# Mutating a minibinder against a Deinococcus DUF1320 protein

The target was a DUF1320 domain-containing protein from Deinococcus cellulosilyticus. Its binding site spanned a helical surface and an adjoining loop, where lysines and arginines surrounded a nonpolar patch containing a tryptophan.

Target sequence: MYLSITDLTTKMQKTVLLSKVDDEGTKVLDLTPSTEEDPNPQYDRVMQALEAACELADSHIGMRYPVPLDPCPKVVRDRCLDIAIYELWSRKGISPESADEIVERKYTAAVKWLEQVGEGKAVLPIPNPPAETPTTPSGSPIAVRTAERRGW

Starting minibinder, 91 residues: GGGEEEEEEEEEKERRLRYHQMGMAIAQYAQDEVDDYLEENPDEELERMSEALEEAMYDAMDNFDEDGDASEEFYEKAQRLLRRYEEKRAQ

Predicted complex (target, then binder):
Amino acid sequence: MYLSITDLTTKMQKTVLLSKVDDEGTKVLDLTPSTEEDPNPQYDRVMQALEAACELADSHIGMRYPVPLDPCPKVVRDRCLDIAIYELWSRKGISPESADEIVERKYTAAVKWLEQVGEGKAVLPIPNPPAETPTTPSGSPIAVRTAERRGW
Amino acid sequence: GGGEEEEEEEEEKERRLRYHQMGMAIAQYAQDEVDDYLEENPDEELERMSEALEEAMYDAMDNFDEDGDASEEFYEKAQRLLRRYEEKRAQ
Repeated sequence: MYLSITDLTTKMQKTVLLSKVDDEGTKVLDLTPSTEEDPNPQYDRVMQALEAACELADSHIGMRYPVPLDPCPKVVRDRCLDIAIYELWSRKGISPESADEIVERKYTAAVKWLEQVGEGKAVLPIPNPPAETPTTPSGSPIAVRTAERRGW
Repeated sequence: GGGEEEEEEEEEKERRLRYHQMGMAIAQYAQDEVDDYLEENPDEELERMSEALEEAMYDAMDNFDEDGDASEEFYEKAQRLLRRYEEKRAQ
């Protein structure tokens, strides 16, 4: 898991998040962790979206990198977050609003970026290159330099 | 001629890939720095440049195989954002 609830609530307004996960109509956002003794459906819905986003990312990244990533690069976390927000947003249907359009564009871009990671067109900023595939078809030293030198 | 055209296509694809990868690396760094800067220093020019860079990234991703200039344009915009940010940060 690359995401936390804090990552989500930092980016998504709580009133909006409530509207996407309050199926019971409580009108109170409660993200207390769910337990067997005290189930919390709002928490479960949030965690399901976060987990689904990270699993989708791993399905692409895992084509070229050992998954799960540890440490997780910020760019991967940011893309997973965009996907998770879209998952929550779409629970209530997508409408032609400017906010809905932005959320959908970020989702589409995140998925395209992940596809390019799996294809080798985008290189993760990982301190250690993938051990199982030292020979991507290109074997490019630029890929190593890009990841290392982007910090500049 | 067919061999010469094939070599030019391979060289162009390699050049395009280099710009694309460099653009992604620079854009990631620059947009993170600009986002942090804007939290305390609202700046309409940097906001517009960051949005334009994001659009150029989408265009480069969508048109990688079909538009050889898209990745270079993306890279150039990433560099411009970084330079402009550094100028504003310095004063």

Binder helix 1 initially ran from target Lys121, past Trp113, to Lys74, while helix 2 lay along target Arg105, Ala109 and Lys112. All structures and binding outcomes here were computed, not measured. At each step, a script chose mutations and applied them to the best design so far.

## Step 1: F64Y, R89K

Binder Phe64 rested against target Lys121, while Arg89, in binder helix 3, had no lasting contact. Introducing F64Y and R89K was predicted to raise binding, and both were kept.

Tyr64 still met the lysine. The binder shifted, so that its His20 packed against target Gln116 and its Gln28 hydrogen-bonded to target Trp113, although its Asp35 neared the like-charged target Asp78. The gain may have come from this reseating of helix 1.

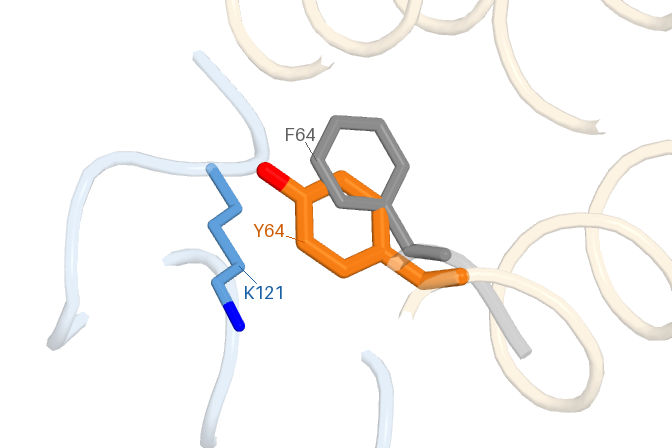
F64Y beside target Lys121, with the old side chain gray, the new one orange and the target blue. Here and below, any dashes link polar atoms that lie close in one sampled model; only those that persist from model to model count as bonds in the text.

## Step 2: Q21M, Q28M, D35V

In binder helix 1, Gln21 hydrogen-bonded to the target Gly120 backbone, Gln28 bonded to target Trp113 and the Val123 backbone, and Asp35 paired with target Lys74. With all three mutations introduced, the predicted verdict was severe impairment.

No reliable binding arrangement emerged. Stripping several polar interactions at once probably cost more than the nonpolar replacements returned.

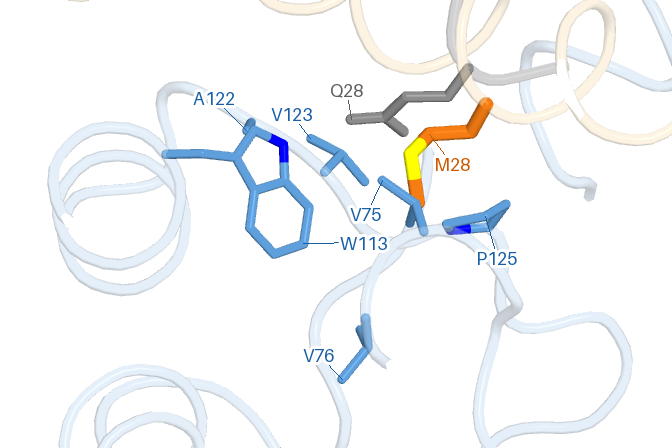
Q28M overlaid on the earlier pose, near target Val75, Trp113 and Val123.

## Step 3: Y58M, M61F

In binder helix 2, Tyr58 lay against target Arg105 and Ala109, and Met61 nestled among target Ala109, Lys112, Trp113 and Gln116. Once Y58M and M61F were made, the binder was predicted to bind far more loosely.

Its placement became uncertain. A rigid ring may have fitted poorly in the space around position 61, though the two mutations were not separated.

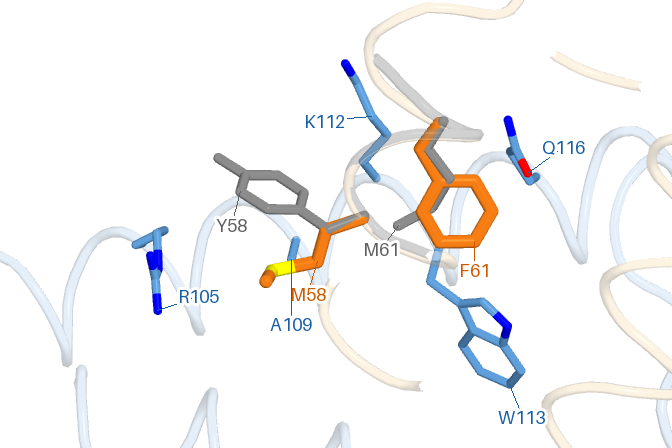
M61F and Y58M overlaid on the earlier pose, near target Arg105, Ala109 and Trp113.

## Step 4: L17G, Y58F

Binder Leu17 touched target Lys121, and binder Tyr58 touched target Arg105 and Ala109. The expected effect of L17G and Y58F on affinity was strongly detrimental.

The complex could not be modelled with confidence. Glycine removes the packing side chain and tends to destabilize helices, a plausible cause, but losing the tyrosine hydroxyl could also have mattered.

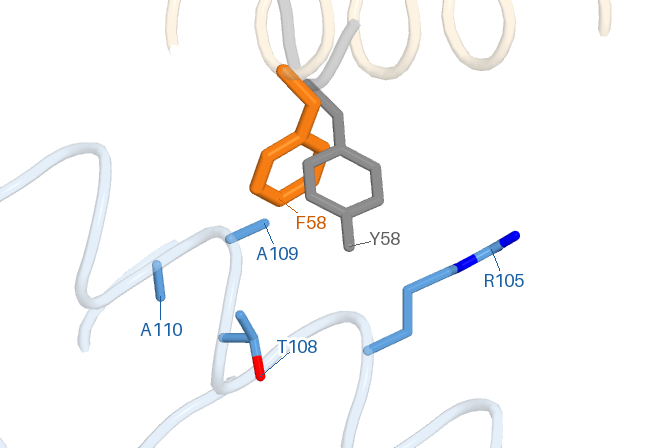
Y58F overlaid on the earlier pose, near target Arg105, Thr108 and Ala109.

## Step 5: A25W, M61W, L82Y

Binder Ala25 and Leu82 had no stable target partners, whereas Met61 sat in the patch around target Trp113. Introducing the three aromatics was predicted to leave binding about the same, and they were not kept.

The binder took a different pose. Its Trp25 hydrogen-bonded to the target Lys11 backbone and lay among target Met12, Gln13, Val16, Ile85 and Trp89. Its Tyr82 reached target Arg105 and Lys106, while its Trp61 disengaged. The new surface apparently only compensated for the old.

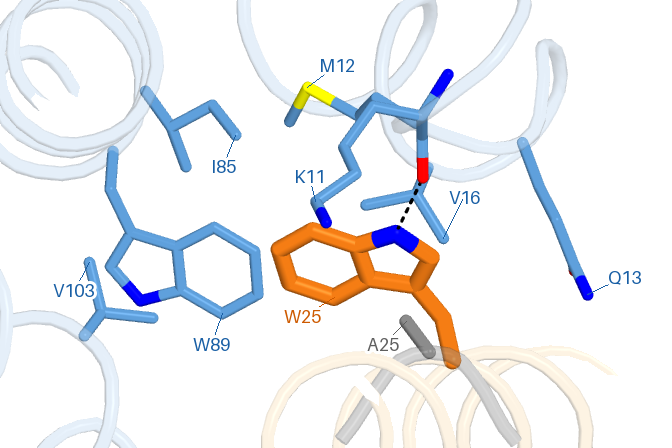
A25W near target Lys11, Met12 and Trp89, with the old binder overlaid on the new pose.

## Step 6: Y29H, D32N, E54K

Binder Tyr29 touched target Trp152, binder Asp32 touched target Lys74, and binder Glu54 sat near the like-charged target Asp82. With these mutations, the computed verdict was a large loss of binding.

No dependable pose remained. Although E54K might have relieved a local repulsion, it and D32N made the binder less negative, which may have suited this basic site poorly.

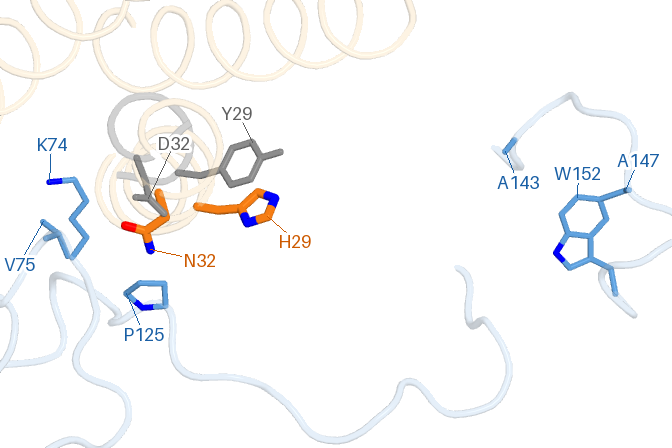
D32N and Y29H with target Lys74, Val75 and Trp152.

## Step 7: E54K, D62Y, Y64A

Along binder helix 2, Glu54 lay near target Asp82, Asp62 formed a salt bridge with target Lys112, and Tyr64 leaned on target Lys121. Carrying all three mutations, the binder was predicted to hold the target much more weakly.

Its position was unresolved. Removing acidic groups and an aromatic contact together could have loosened this helix.

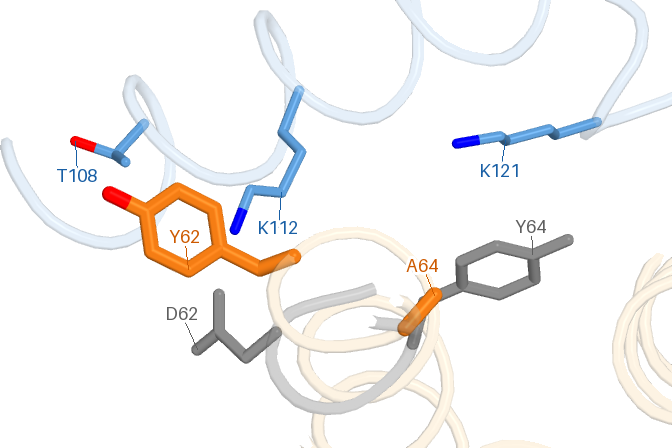
D62Y and Y64A overlaid on the earlier pose, near target Thr108, Lys112 and Lys121.

## Step 8: Q28A, S50Y, Y58M

Binder Gln28 touched target Val75 and hydrogen-bonded to target Trp113 and the Val123 backbone. Binder Ser50 had no steady partner, and Tyr58 met target Arg105 and Ala109. The predicted effect on affinity was beneficial, and all three mutations were carried forward.

Binder Ala28 kept the Val75 contact, Met58 kept the Ala109 contact, and Tyr50 stayed unengaged. In the shifted pose, binder Met24 reached target Ala122 and binder Glu54 left target Asp82. A smaller residue at 28 may have let helix 1 settle better despite the lost hydrogen bonds, although its contribution was not isolated.

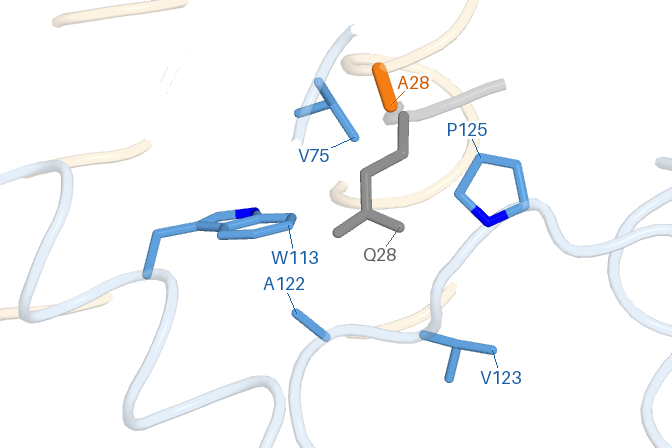
Q28A with target Val75, Trp113 and Val123.

## Step 9: L17Q, M57L, M58Q

Binder Leu17 contacted target Lys121, Met57 grazed target Arg79 and Trp113, and Met58 covered target Ala109. Introducing these mutations was predicted to lower binding sharply.

No convincing complex formed. Polar glutamines probably substituted poorly where nonpolar side chains had packed.

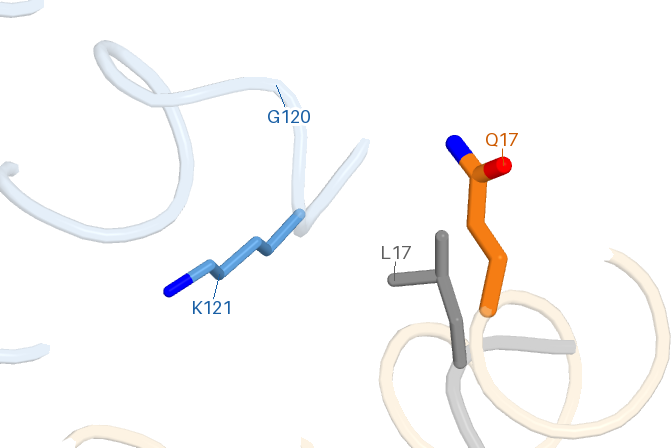
L17Q with target Gly120 and Lys121.

## Step 10: M22I, D62N

Binder Met22 touched target Trp152, and binder Asp62 was salt-bridged to target Lys112. With M22I and D62N introduced, the modelled verdict was major impairment.

The binder could not be placed reliably. Isoleucine favors helices less than methionine, and asparagine lacks the charge for a salt bridge, but the contacts did not clearly explain so large a loss.

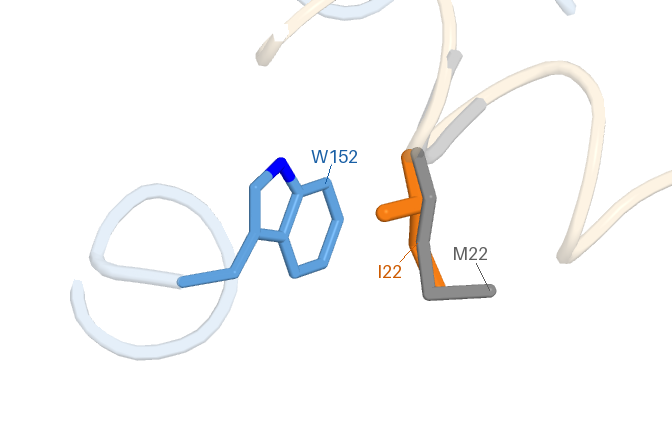
M22I overlaid on the earlier pose, beside target Trp152.

## Step 11: M22F, M58F, D62E

Binder Met22, Met58 and Asp62 contacted target Trp152, Ala109 and Lys112, respectively. Once mutated, the binder was predicted to bind about as before, so the step 8 design stood.

The pose shifted, and binder Phe58 spread over target Arg105, Thr108 and Ala109, while binder Phe22 and Glu62 had no lasting contacts. Broader packing may have offset those losses, and the Lys112 salt bridge appeared dispensable here.

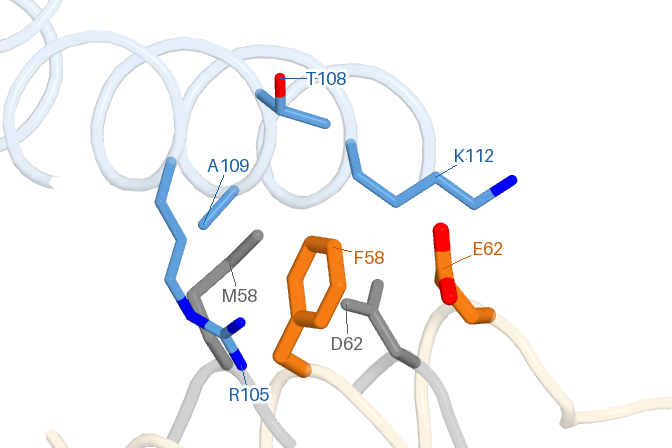
M58F and D62E with target Arg105, Thr108, Ala109 and Lys112.

## Step 12: D32A, M57K, Y64K

Binder Asp32 paired with target Lys74, Met57 brushed target Arg79 and Trp113, and Tyr64 lay on target Lys121. The expected effect on affinity was highly detrimental.

No trustworthy pose was found. Both new lysines would have faced positive target residues, making repulsion a reasonable explanation.

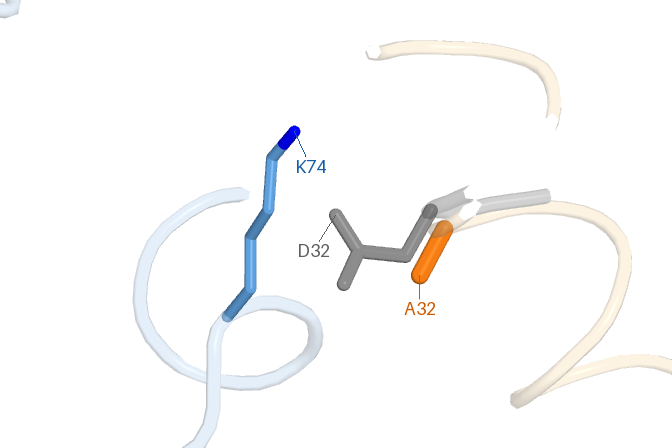
D32A overlaid on the earlier pose, beside target Lys74.

## Step 13: H20Y, D62E, Y64H

Binder His20 hydrogen-bonded to target Gln116 and, like binder Tyr64, touched target Lys121. Binder Asp62 paired with target Lys112. Introducing the three mutations was predicted to reduce binding greatly.

The arrangement became uncertain. Because D62E had been tolerated in step 11, albeit with other partners, disruption around target Gln116 and Lys121 seemed the likelier cause.

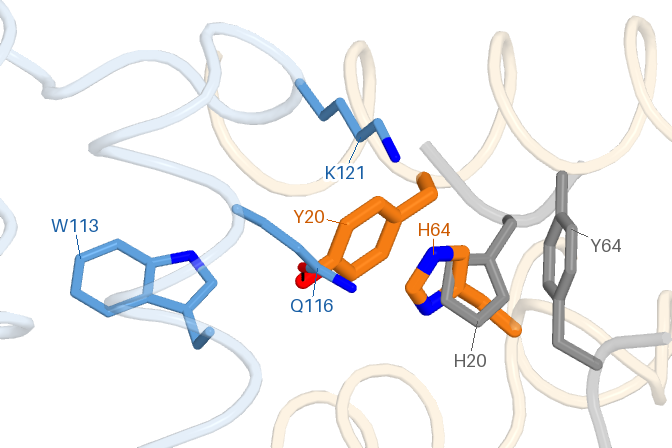
H20Y and Y64H with target Trp113, Gln116 and Lys121.

## Step 14: M24F, A28M, Y64W

Binder Met24 lay against target Trp113 and Ala122, Ala28 against target Val75, and Tyr64 against target Lys121. With all three enlarged, the predicted verdict was severe impairment.

Those contacts survived, with binder Phe24 adding target Gln116 and binder Met28 adding target Trp113. However, the binder shifted and its Asp32 lost the salt bridge to target Lys74. The extra bulk may have prevented close seating even while touching more residues.

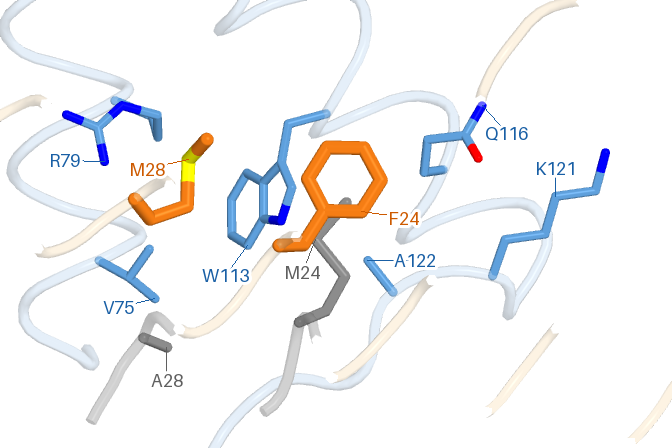
M24F and A28M with target Val75, Trp113 and Gln116.

## Step 15: L17F, M24W, D36E

In binder helix 1, Leu17 met target Lys121, Met24 met target Trp113 and Ala122, and Asp36 only skimmed target Lys74. With these mutations in place, the binder was expected to bind far more loosely.

It had no well-defined pose. As in step 14, an aromatic at 24 may have crowded the center of the interface.

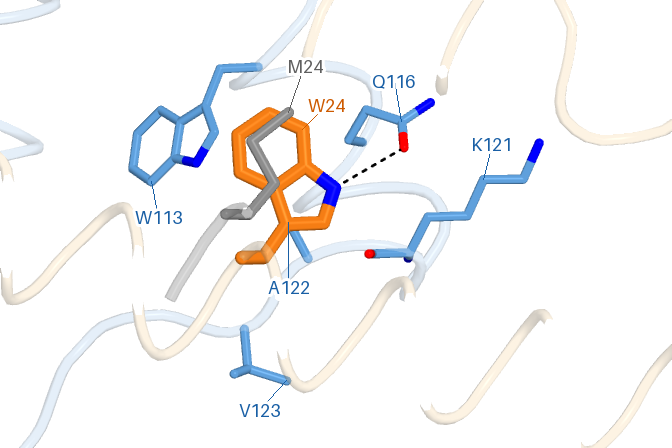
M24W with target Trp113, Gln116 and Ala122.

## Step 16: E55W, D62K

Binder Glu55 made marginal contact with target Arg105, and binder Asp62 bridged to target Lys112. The computed effect of E55W and D62K on affinity was detrimental.

Neither new residue engaged the target steadily. The binder moved, its Asp32 switching from target Lys74 to Arg79 and approaching the like-charged target Asp78. Reversing the charge opposite Lys112 may have encouraged this displacement.

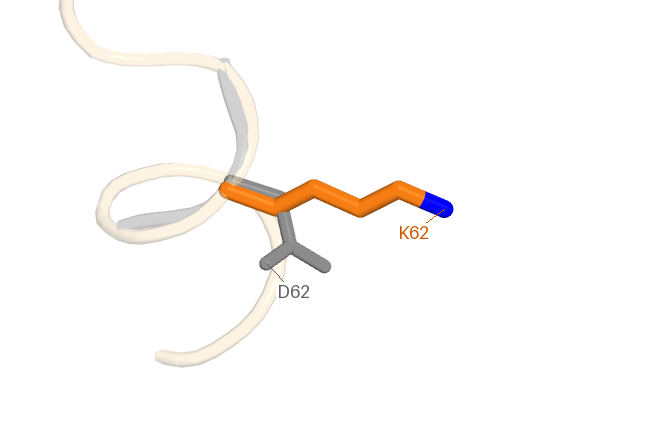
D62K with the old binder overlaid on the new pose and no target residue near enough to draw.

## Step 17: Q21S, D32Y, M61I

Binder Gln21 hydrogen-bonded to the target Gly120 backbone and touched target Lys121 and Val123. Binder Asp32 paired with target Lys74, and Met61 contacted target Lys112, Trp113 and Gln116. Introducing these mutations was predicted to raise binding greatly, and all three were kept.

Binder Ser21 now bonded to the target Val123 backbone, and Tyr32 lay against target Lys74 without a salt bridge. Binder Ile61 fitted among target Ala109, Lys112 and Trp113, with a backbone hydrogen bond to target Gln116. As the pose shifted, binder Leu17 gained target Ala122 and Val123, and binder Met24 traded target Ala122 for Arg79. The short serine may have drawn helix 1 toward the loop, but the gain could not be assigned to one mutation.

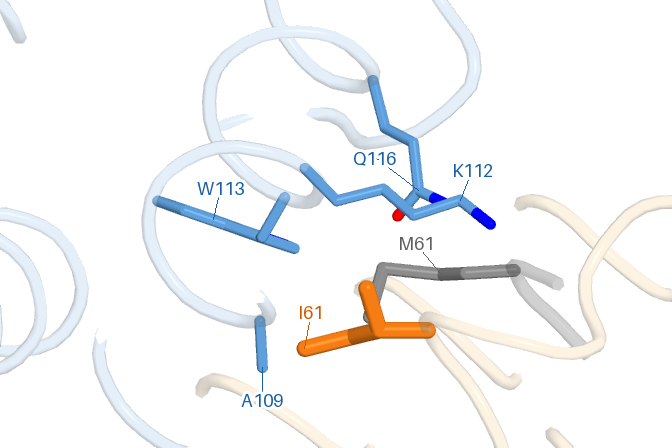
M61I with target Ala109, Lys112, Trp113 and Gln116.

## Step 18: H20Y, E54D, M58L

Binder His20 bonded to target Gln116, Glu54 now paired with target Lys106, and Met58 spanned target Arg105, Lys106 and Ala109. With these mutations introduced, the predicted verdict was a steep loss of binding.

No credible pose remained. The shorter aspartate and branched leucine may have lacked reach, and H20Y, shared with step 13, may have broken the Gln116 bond.

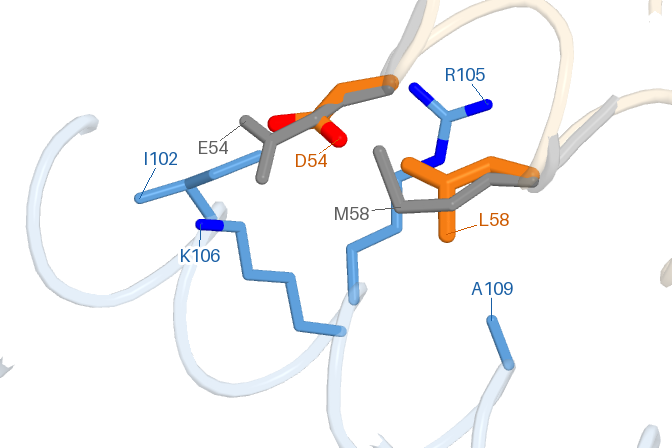
M58L and E54D overlaid on the earlier pose, near target Arg105, Lys106 and Ala109.

## The resulting design

The best design overall came from step 17 and carried Q21S, Q28A, D32Y, S50Y, Y58M, M61I, F64Y and R89K. Its interface was modelled confidently, and its predicted binding was far better than the starting design's.

Final sequence: GGGEEEEEEEEEKERRLRYHSMGMAIAAYAQYEVDDYLEENPDEELERMYEALEEAMMDAIDNYDEDGDASEEFYEKAQRLLRRYEEKKAQ

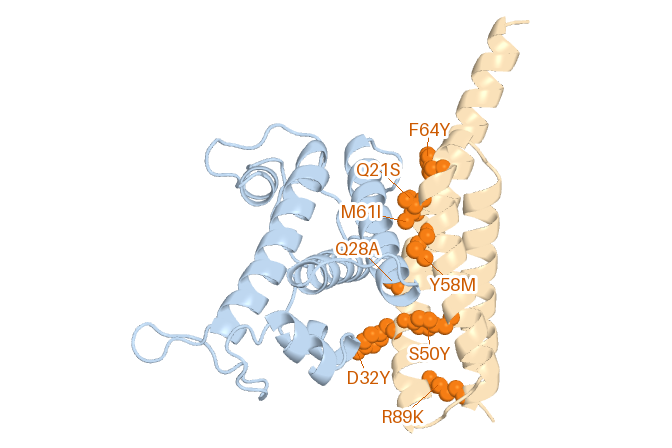
The final complex, with the target pale blue, the binder pale orange and the mutated side chains as orange spheres.

## What the predictions favored

Mutations came in groups, so these preferences were inferences. On binder helix 1, the predictions favored Leu17 against the target loop from Lys121 to Val123, His20 bonding to target Gln116, and a small polar Ser21 reaching the loop backbone. They also favored flexible Met24 on target Trp113, small Ala28 by target Val75, and Tyr32 along target Lys74.

On binder helix 2, they favored nonpolar Met58 and Ile61 over target Ala109, and Tyr64 against target Lys121. Acidic residues lined the rim, with binder Glu54 pairing with target Lys106, binder Glu55 and Asp59 with target Arg105, and binder Asp65 with target Lys121. Individual salt bridges could be given up when other packing was gained.

The predictions argued against added bulk at binder positions 24 and 28, aromatics at 61 in this pose, glycine or glutamine at 17, tyrosine at 20, and lysines facing the target's positive rim.